# Substitutions in a nanobody designed against SdhE

The target was the FAD assembly factor SdhE from Gammaproteobacteria.

Target sequence: MYSEAELNKFRWRSRRGMLELDLLLLPFFEEEFTNLPEKMQHTFVRLLEQDDPDLMMWFSRKAEAEDPELAGLVQMILDRVQP

Starting nanobody, numbered sequentially: DVQLVESGGGLVQAGGSLRVSCAASGRTSSISFMGWFRQAPGKEREFVAAIVLMLDIPYYADSVKGRFTISRDSAKNTVYLQMNSLKPEDTAVYYCAALVDSYRGELFPPGSWDYWGQGTQVTVSS

Here is the predicted structure of the unmutated complex.
Amino acid sequence: MYSEAELNKFRWRSRRGMLELDLLLLPFFEEEFTNLPEKMQHTFVRLLEQDDPDLMMWFSRKAEAEDPELAGLVQMILDRVQP
Amino acid sequence: DVQLVESGGGLVQAGGSLRVSCAASGRTSSISFMGWFRQAPGKEREFVAAIVLMLDIPYYADSVKGRFTISRDSAKNTVYLQMNSLKPEDTAVYYCAALVDSYRGELFPPGSWDYWGQGTQVTVSS
């Protein structure tokens, strides 16, 4: 279980400052994060640690993350906003 | 810099459909979002739809979800707004807009958007 301080940190890091990523990450955190299985919550925290250029490559589908847990979560986020 | 030209507006009966388009020219490689706002007489300009050009992800105002579809040409310089099941309250001038600076911007406020077209009138009669 994550503390309130940790949740505030994750919320803050979900807002990357780049609007393309903010529109993907922040709504997902606010609406889905606490309902995710604990393992997927840890995966989302790891996703937040990735650099914005890597995230953009994955969300634009120009590359797939080598870590299958990250790749699966990227797909879950994309499915939520529907291309 | 960037020029936006709308076309395709007109008069249509309630329940009908219209497609408006926006052609972008100039320094278009820096555009992050293209989108549509609308303004009815006596009202503020309001967000309708946008598309993230790099990701091809559309976003819609709640009032138009399920009825309007934003899309773009494979050439990436033209966006379209397909408007179905039109209602009299959709009557407005529709403005194409482009957002270049995606850092700390917001999608819904018109003030976040850098370039604007001249507008095209859409009138939905009852």

All structures and binding effects were computed predictions, not measurements.

## Y59H and G105D

In the binder, Y59 (CDR2) rested against target L23, and G105 (CDR3) grazed target L19. The Y59H/G105D variant was predicted to be far less able to bind than the starting design, which remained the template (the best design so far). The variant could not be placed reliably on the target, so contacts offered no explanation.

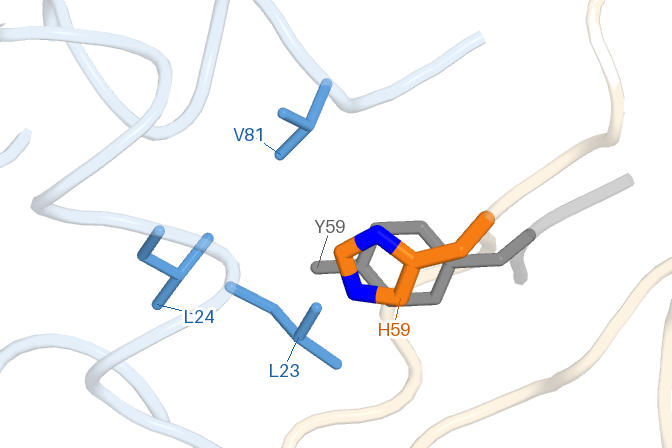
Y59H beside target L23, L24 and V81, with the old side chain gray, the new one orange and target residues blue. Here and below, any dashes link polar atoms that lie close in one sampled model; the discussion ignores those that don't recur across predictions.

## Y59W and Y103R

Y59W enlarged the ring facing target L23, while Y103R replaced a CDR3 tyrosine lying against target G17 and M18. The binder's modelled hold loosened, and the pair was dropped. W59 still met target L23 and binder L107 gained target L19, but R103 only brushed the tyrosine's former partners. That reduced packing may have contributed, although neither substitution was tested alone.

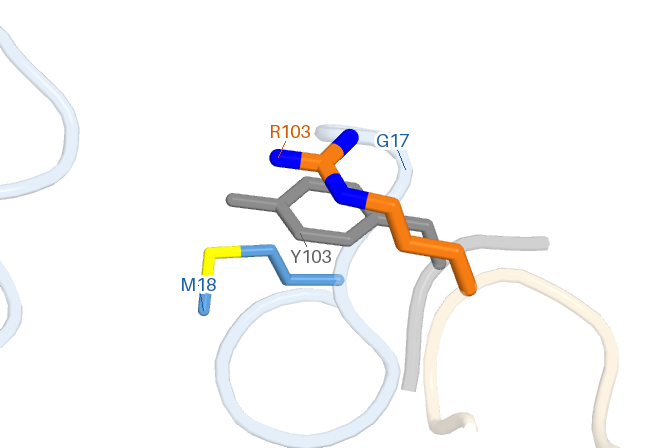
Y103R with target G17 and M18.

## M54F

M54F replaced a CDR2 methionine that contacted target M56. Next to the template, the variant was predicted to bind about equally well, and it was not kept. F54 retained target M56 and also reached S60 and K62, so the ring seemed to fit without its wider contact bringing a clear benefit.

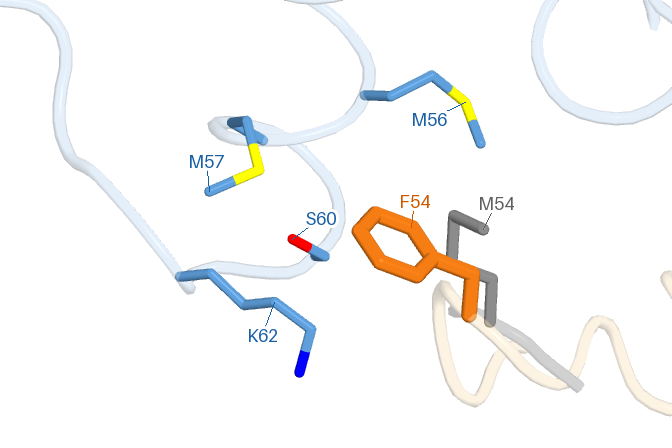
M54F with target M56, M57, S60 and K62.

## M54F and P58T

M54F, facing target M56, was next paired with P58T, at a CDR2 position without steady target contact. Predicted binding improved, and this variant became the template. F54 again met target M56, S60 and K62, T58 grazed target Q82, and binder I57 gained packing against Q82. Since M54F alone had been neutral, P58T appeared to matter, by itself or with F54, perhaps because removing proline let the backbone adjust.

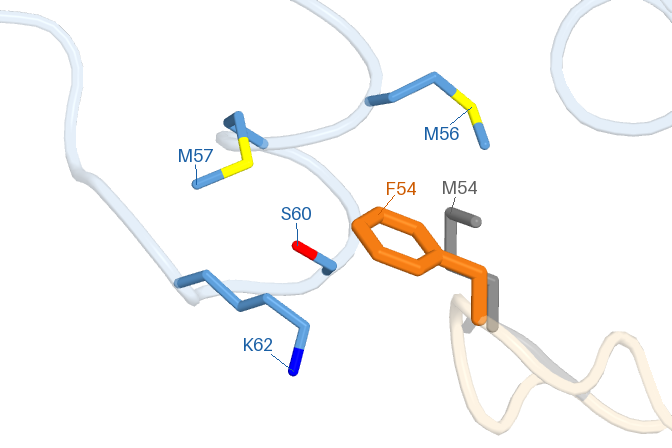
M54F in the double variant, with target M56, M57, S60 and K62.

## Y59R and S102I

Binder Y59 lay against target L23, while S102 in CDR3 formed a backbone-to-backbone hydrogen bond with target L19 and a hydrogen bond to target E20. Y59R with S102I was expected to leave the binder far less able to bind, and the template stood. No dependable complex emerged. Isoleucine lacks serine's hydroxyl and arginine brings charge to a nonpolar contact, so either could have been responsible.

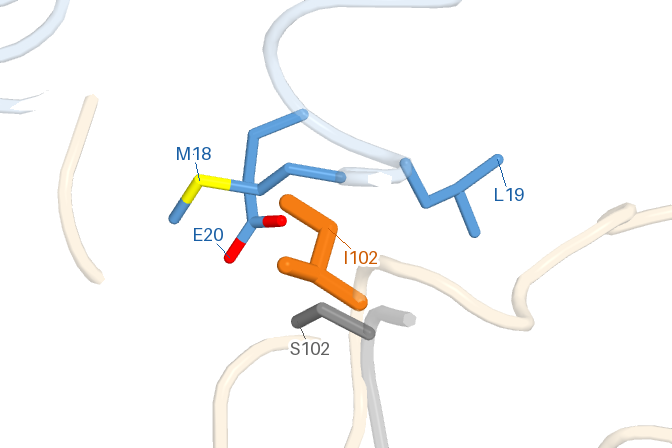
S102I laid onto the earlier design's pose, with target M18, L19 and E20.

## F54L and S102L

F54L removed the ring touching target M56, S60 and K62, and S102L replaced the serine bonded to target L19 and E20. The computed hold loosened greatly, and both were discarded. The binding geometry was uncertain. As in the preceding variant, a bulky nonpolar residue had replaced S102, suggesting a shared cause without isolating it.

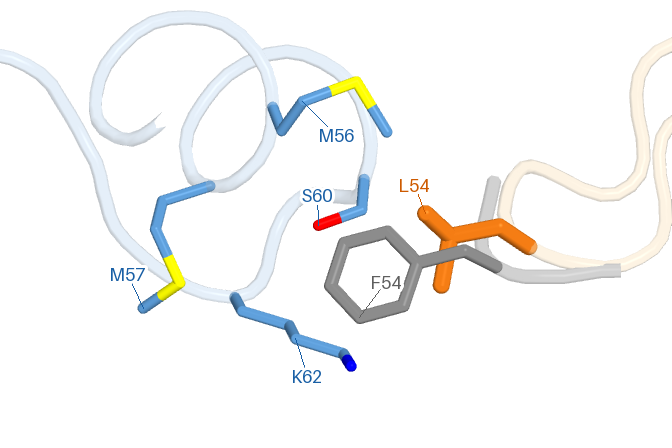
F54L with target M56, M57, S60 and K62.

## L55R

L55R introduced a charge where a CDR2 leucine nestled against target M56, F59 and S60. Compared with the template, the variant was predicted to bind far worse and was set aside. R55 lay instead against target L78 and the like-charged R61. Binder V52, F54 and I57 lost packing on target E20, K62 and L24, respectively, although F54 gained target E20 and binder R104 bonded to target G17. Charge repulsion and lost hydrophobic packing probably both contributed.

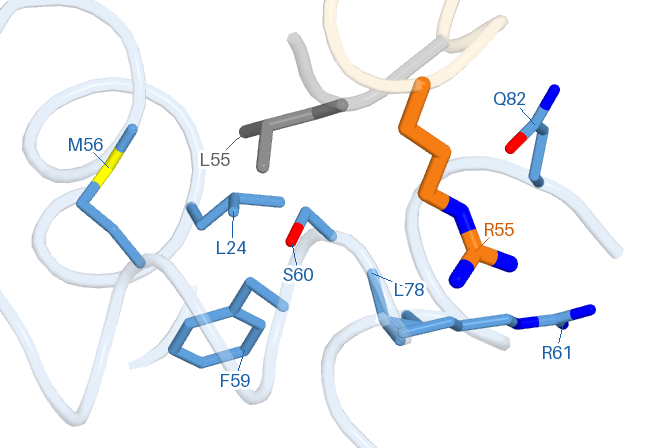
L55R with target M56, F59, S60, R61 and L78.

## Y59Q and G105M

Y59Q removed the ring beside target L23, and G105M put a long side chain where glycine skimmed target L19. The computed verdict was much worse binding, so the template was retained. Without a reliable pose, lost aromatic packing could not be distinguished from crowding at binder position 105.

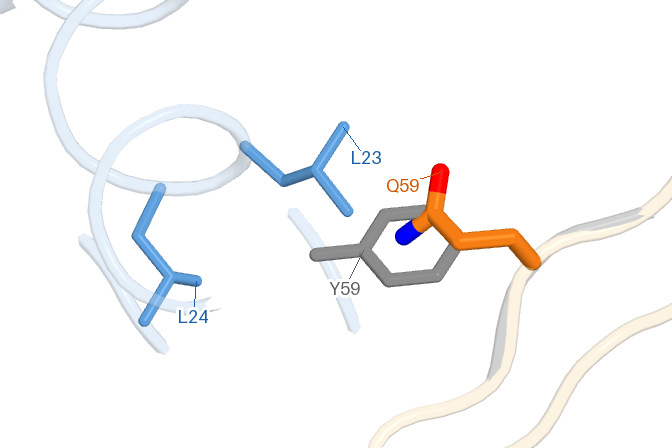
Y59Q laid onto the earlier design's pose, with target L23 and L24.

## L55F and Y103L

Binder L55 contacted target M56, F59 and S60, and binder Y103 covered target G17 and M18. The L55F/Y103L variant was predicted to be about as able to bind as the template and was not adopted. F55 kept the leucine's partners and added target E20 and L24. L103 retained only target M18, while binder R104 bonded to the target G17 backbone. Both substitutions may have been tolerated, or a gain may have offset a loss.

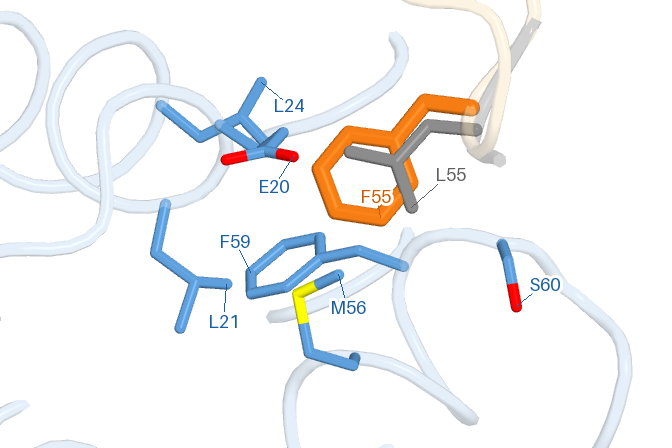
L55F with target E20, L24, M56, F59 and S60.

## S32H

S32H replaced a CDR1 serine that had hydrogen-bonded to target E20 in the starting design but only brushed it in the template. The predicted hold was essentially unchanged, and serine was kept. H32 packed against E20 and hydrogen-bonded to it, and binder R104 again bonded to target G17. The cost of stripping water from these polar groups may have cancelled the gain.

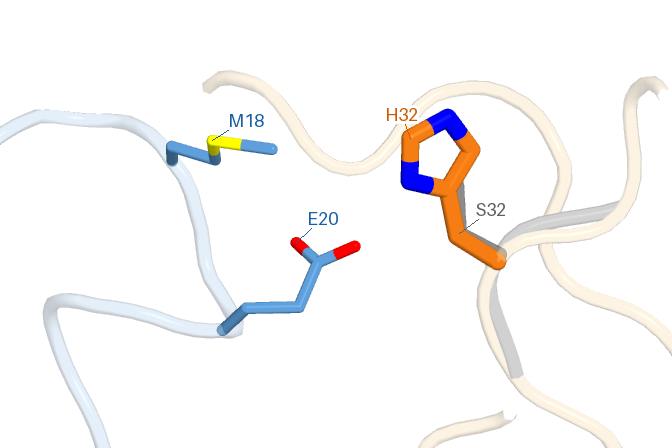
S32H with target M18 and E20.

## F33R and I57Y

Binder F33 (CDR1) spanned target L19, E20 and L23, and binder I57 (CDR2) met target L24 and Q82. Relative to the template, the F33R/I57Y variant was computed to bind far worse and was dropped. It had no trustworthy pose. Arginine may have suited the target leucines poorly despite the nearby glutamate, but its effect was not separated from that of I57Y.

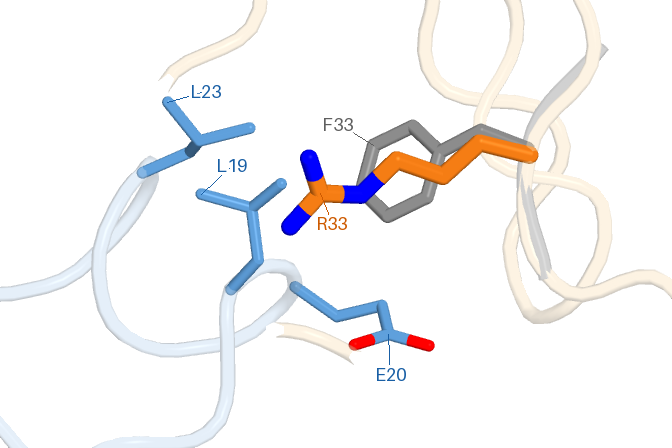
F33R laid onto the earlier design's pose, with target L19, E20 and L23.

## F33Y and G105M

F33Y added a hydroxyl to the ring on target L19, E20 and L23, while G105M replaced the glycine grazing L19. Predicted binding worsened sharply, and neither was carried forward. The complex could not be modelled with confidence. Both variants containing M105 had fared badly, consistent with limited room there, though each carried another substitution.

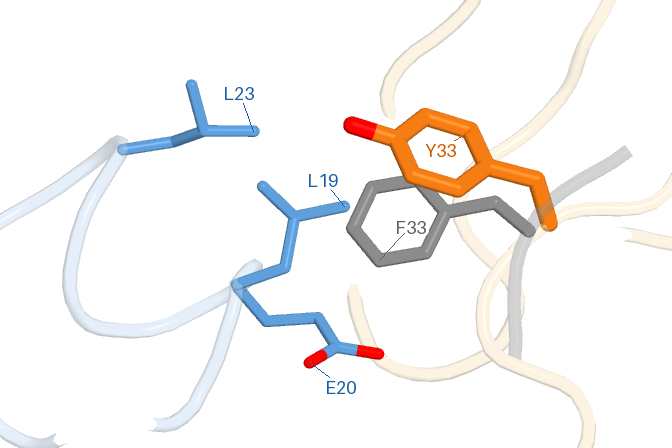
F33Y with target L19, E20 and L23.

## G105A

G105A added a methyl group where the binder's glycine lightly touched target L19. The variant was predicted to be better able to bind and became the template. A105 packed against L19, and the backbone bond between binder R104 and target G17, present in the starting design, returned. The methyl probably filled a small hydrophobic gap and may also have steadied CDR3.

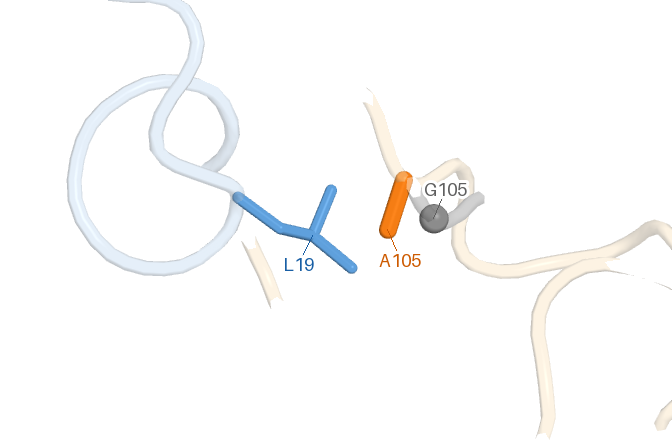
G105A with target L19.

## V52A and E106R

V52A shortened a CDR2 valine resting on target E20, and E106R reversed the charge of a CDR3 residue grazing target L19. The modelled hold tightened, and both entered the template. A52 only brushed E20, which binder L55 now packed against, and R106 stayed marginal to L19. A smaller residue may have given the target glutamate room, or the charge reversal may have acted at a distance; the contacts did not settle which.

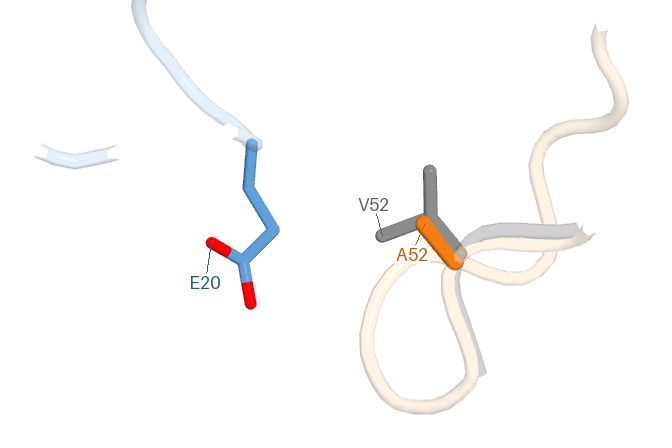
V52A with target E20.

## S102L and R106W

S102L replaced the serine bonded to target L19 and E20, and R106W replaced the arginine skimming L19. Against the template, the variant was predicted to bind far worse and was discarded. L102 kept the backbone bond to L19 but lost the bond to E20, and binder A105 and L107 no longer packed against L19. Every variant lacking S102 had fared badly, suggesting a need for its small, polar side chain, although it was never replaced alone.

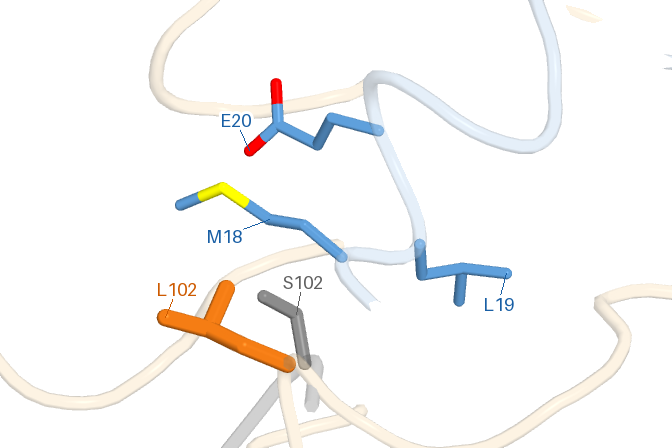
S102L with target M18, L19 and E20.

## Y103L and L107H

In the template's CDR3, Y103 lay on target G17, and L107 on target L19 and L23. For Y103L with L107H, the computed verdict was much weaker binding, and the template stood. No reliable pose was found. Because Y103L had appeared in a neutral variant, the likelier cause was the polar histidine facing the target leucines.

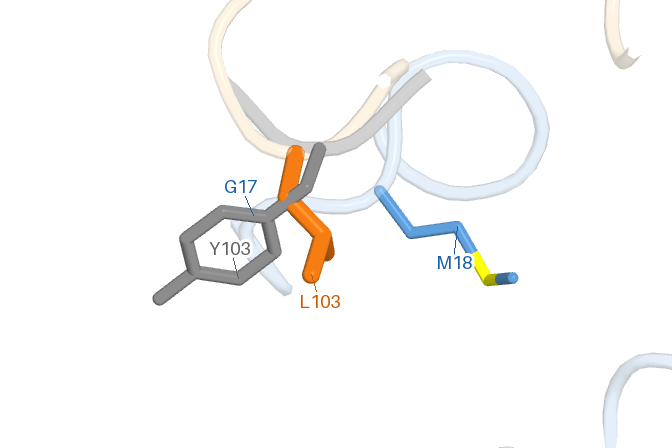
Y103L with target G17 and M18.

## I57Y

I57Y, now alone, replaced the isoleucine contacting target L24, V81 and Q82. It was expected to leave the binder far less able to bind and was not kept. Y57 retained target L24 and Q82, exchanged V81 for L78, and hydrogen-bonded to the target F59 backbone. These contacts did not readily explain so large a loss, though the ring may have fitted less well than a compact aliphatic group.

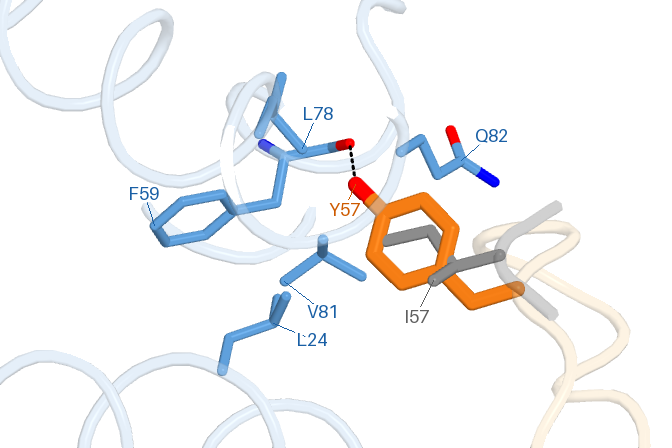
I57Y with target L24, F59, L78, V81 and Q82.

## L55P

L55P replaced the leucine seated against target E20, M56, F59 and S60. The predicted hold loosened greatly, leaving the template unchanged. P55 only grazed target F59, L78 and Q82. Binder F54 lost target K62 and binder Y103 lost target G17, although binder S32 regained its bond to target E20. Proline probably both removed hydrophobic packing and distorted CDR2.

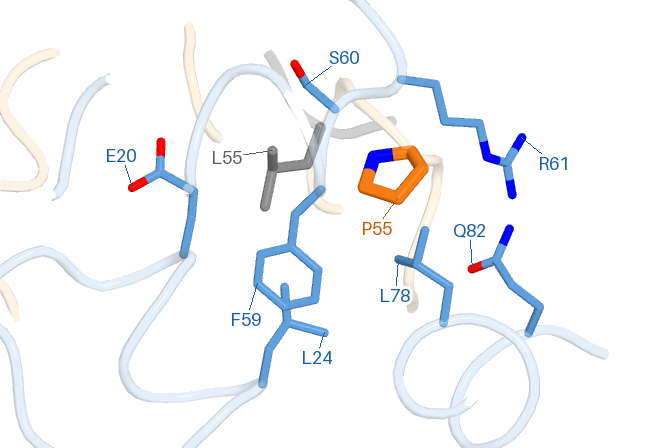
L55P with target E20, F59, S60, L78 and Q82.

## Final design

The best design carried V52A, M54F, P58T, G105A and E106R. It was predicted to bind far better than the starting nanobody, through a confidently modelled interface.

Final sequence: DVQLVESGGGLVQAGGSLRVSCAASGRTSSISFMGWFRQAPGKEREFVAAIALFLDITYYADSVKGRFTISRDSAKNTVYLQMNSLKPEDTAVYYCAALVDSYRARLFPPGSWDYWGQGTQVTVSS

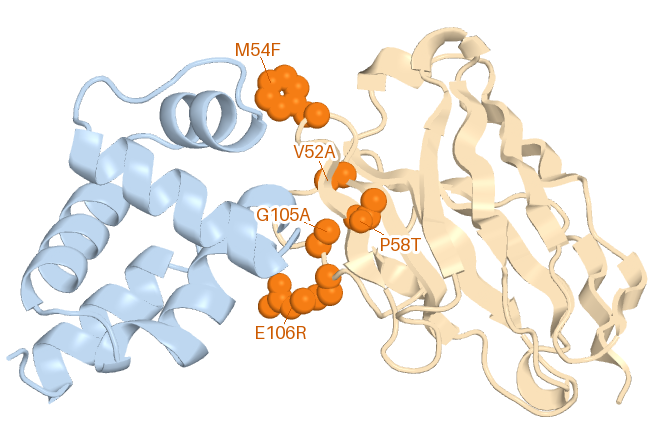
The final complex, with the target pale blue, the binder pale orange and side chains differing from the start as orange spheres.

## What the predictions favored

The predictions favored nonpolar cover for target L19 and L23, supplied by binder F33, Y59, A105 and L107. Alanine at 105 was the only substitution that helped alone. In CDR2, they favored a sizeable hydrophobic residue at 55 against target M56, F59 and S60, and isoleucine at 57 against target L24, V81 and Q82. In CDR3, the best design kept backbone bonds from S102 and R104 to target L19 and G17, respectively, and the bond from S102 to target E20. F54 with T58, and A52 with R106, were favored as pairs.

The clearest substitutions to avoid were L55R, L55P and I57Y. Evidence from pairs also argued against bulky residues at binder position 102, methionine at 105, histidine at 107, and the replacements tried for F33 and Y59. Extra contacts alone, as with S32H or M54F, did not ensure stronger predicted binding.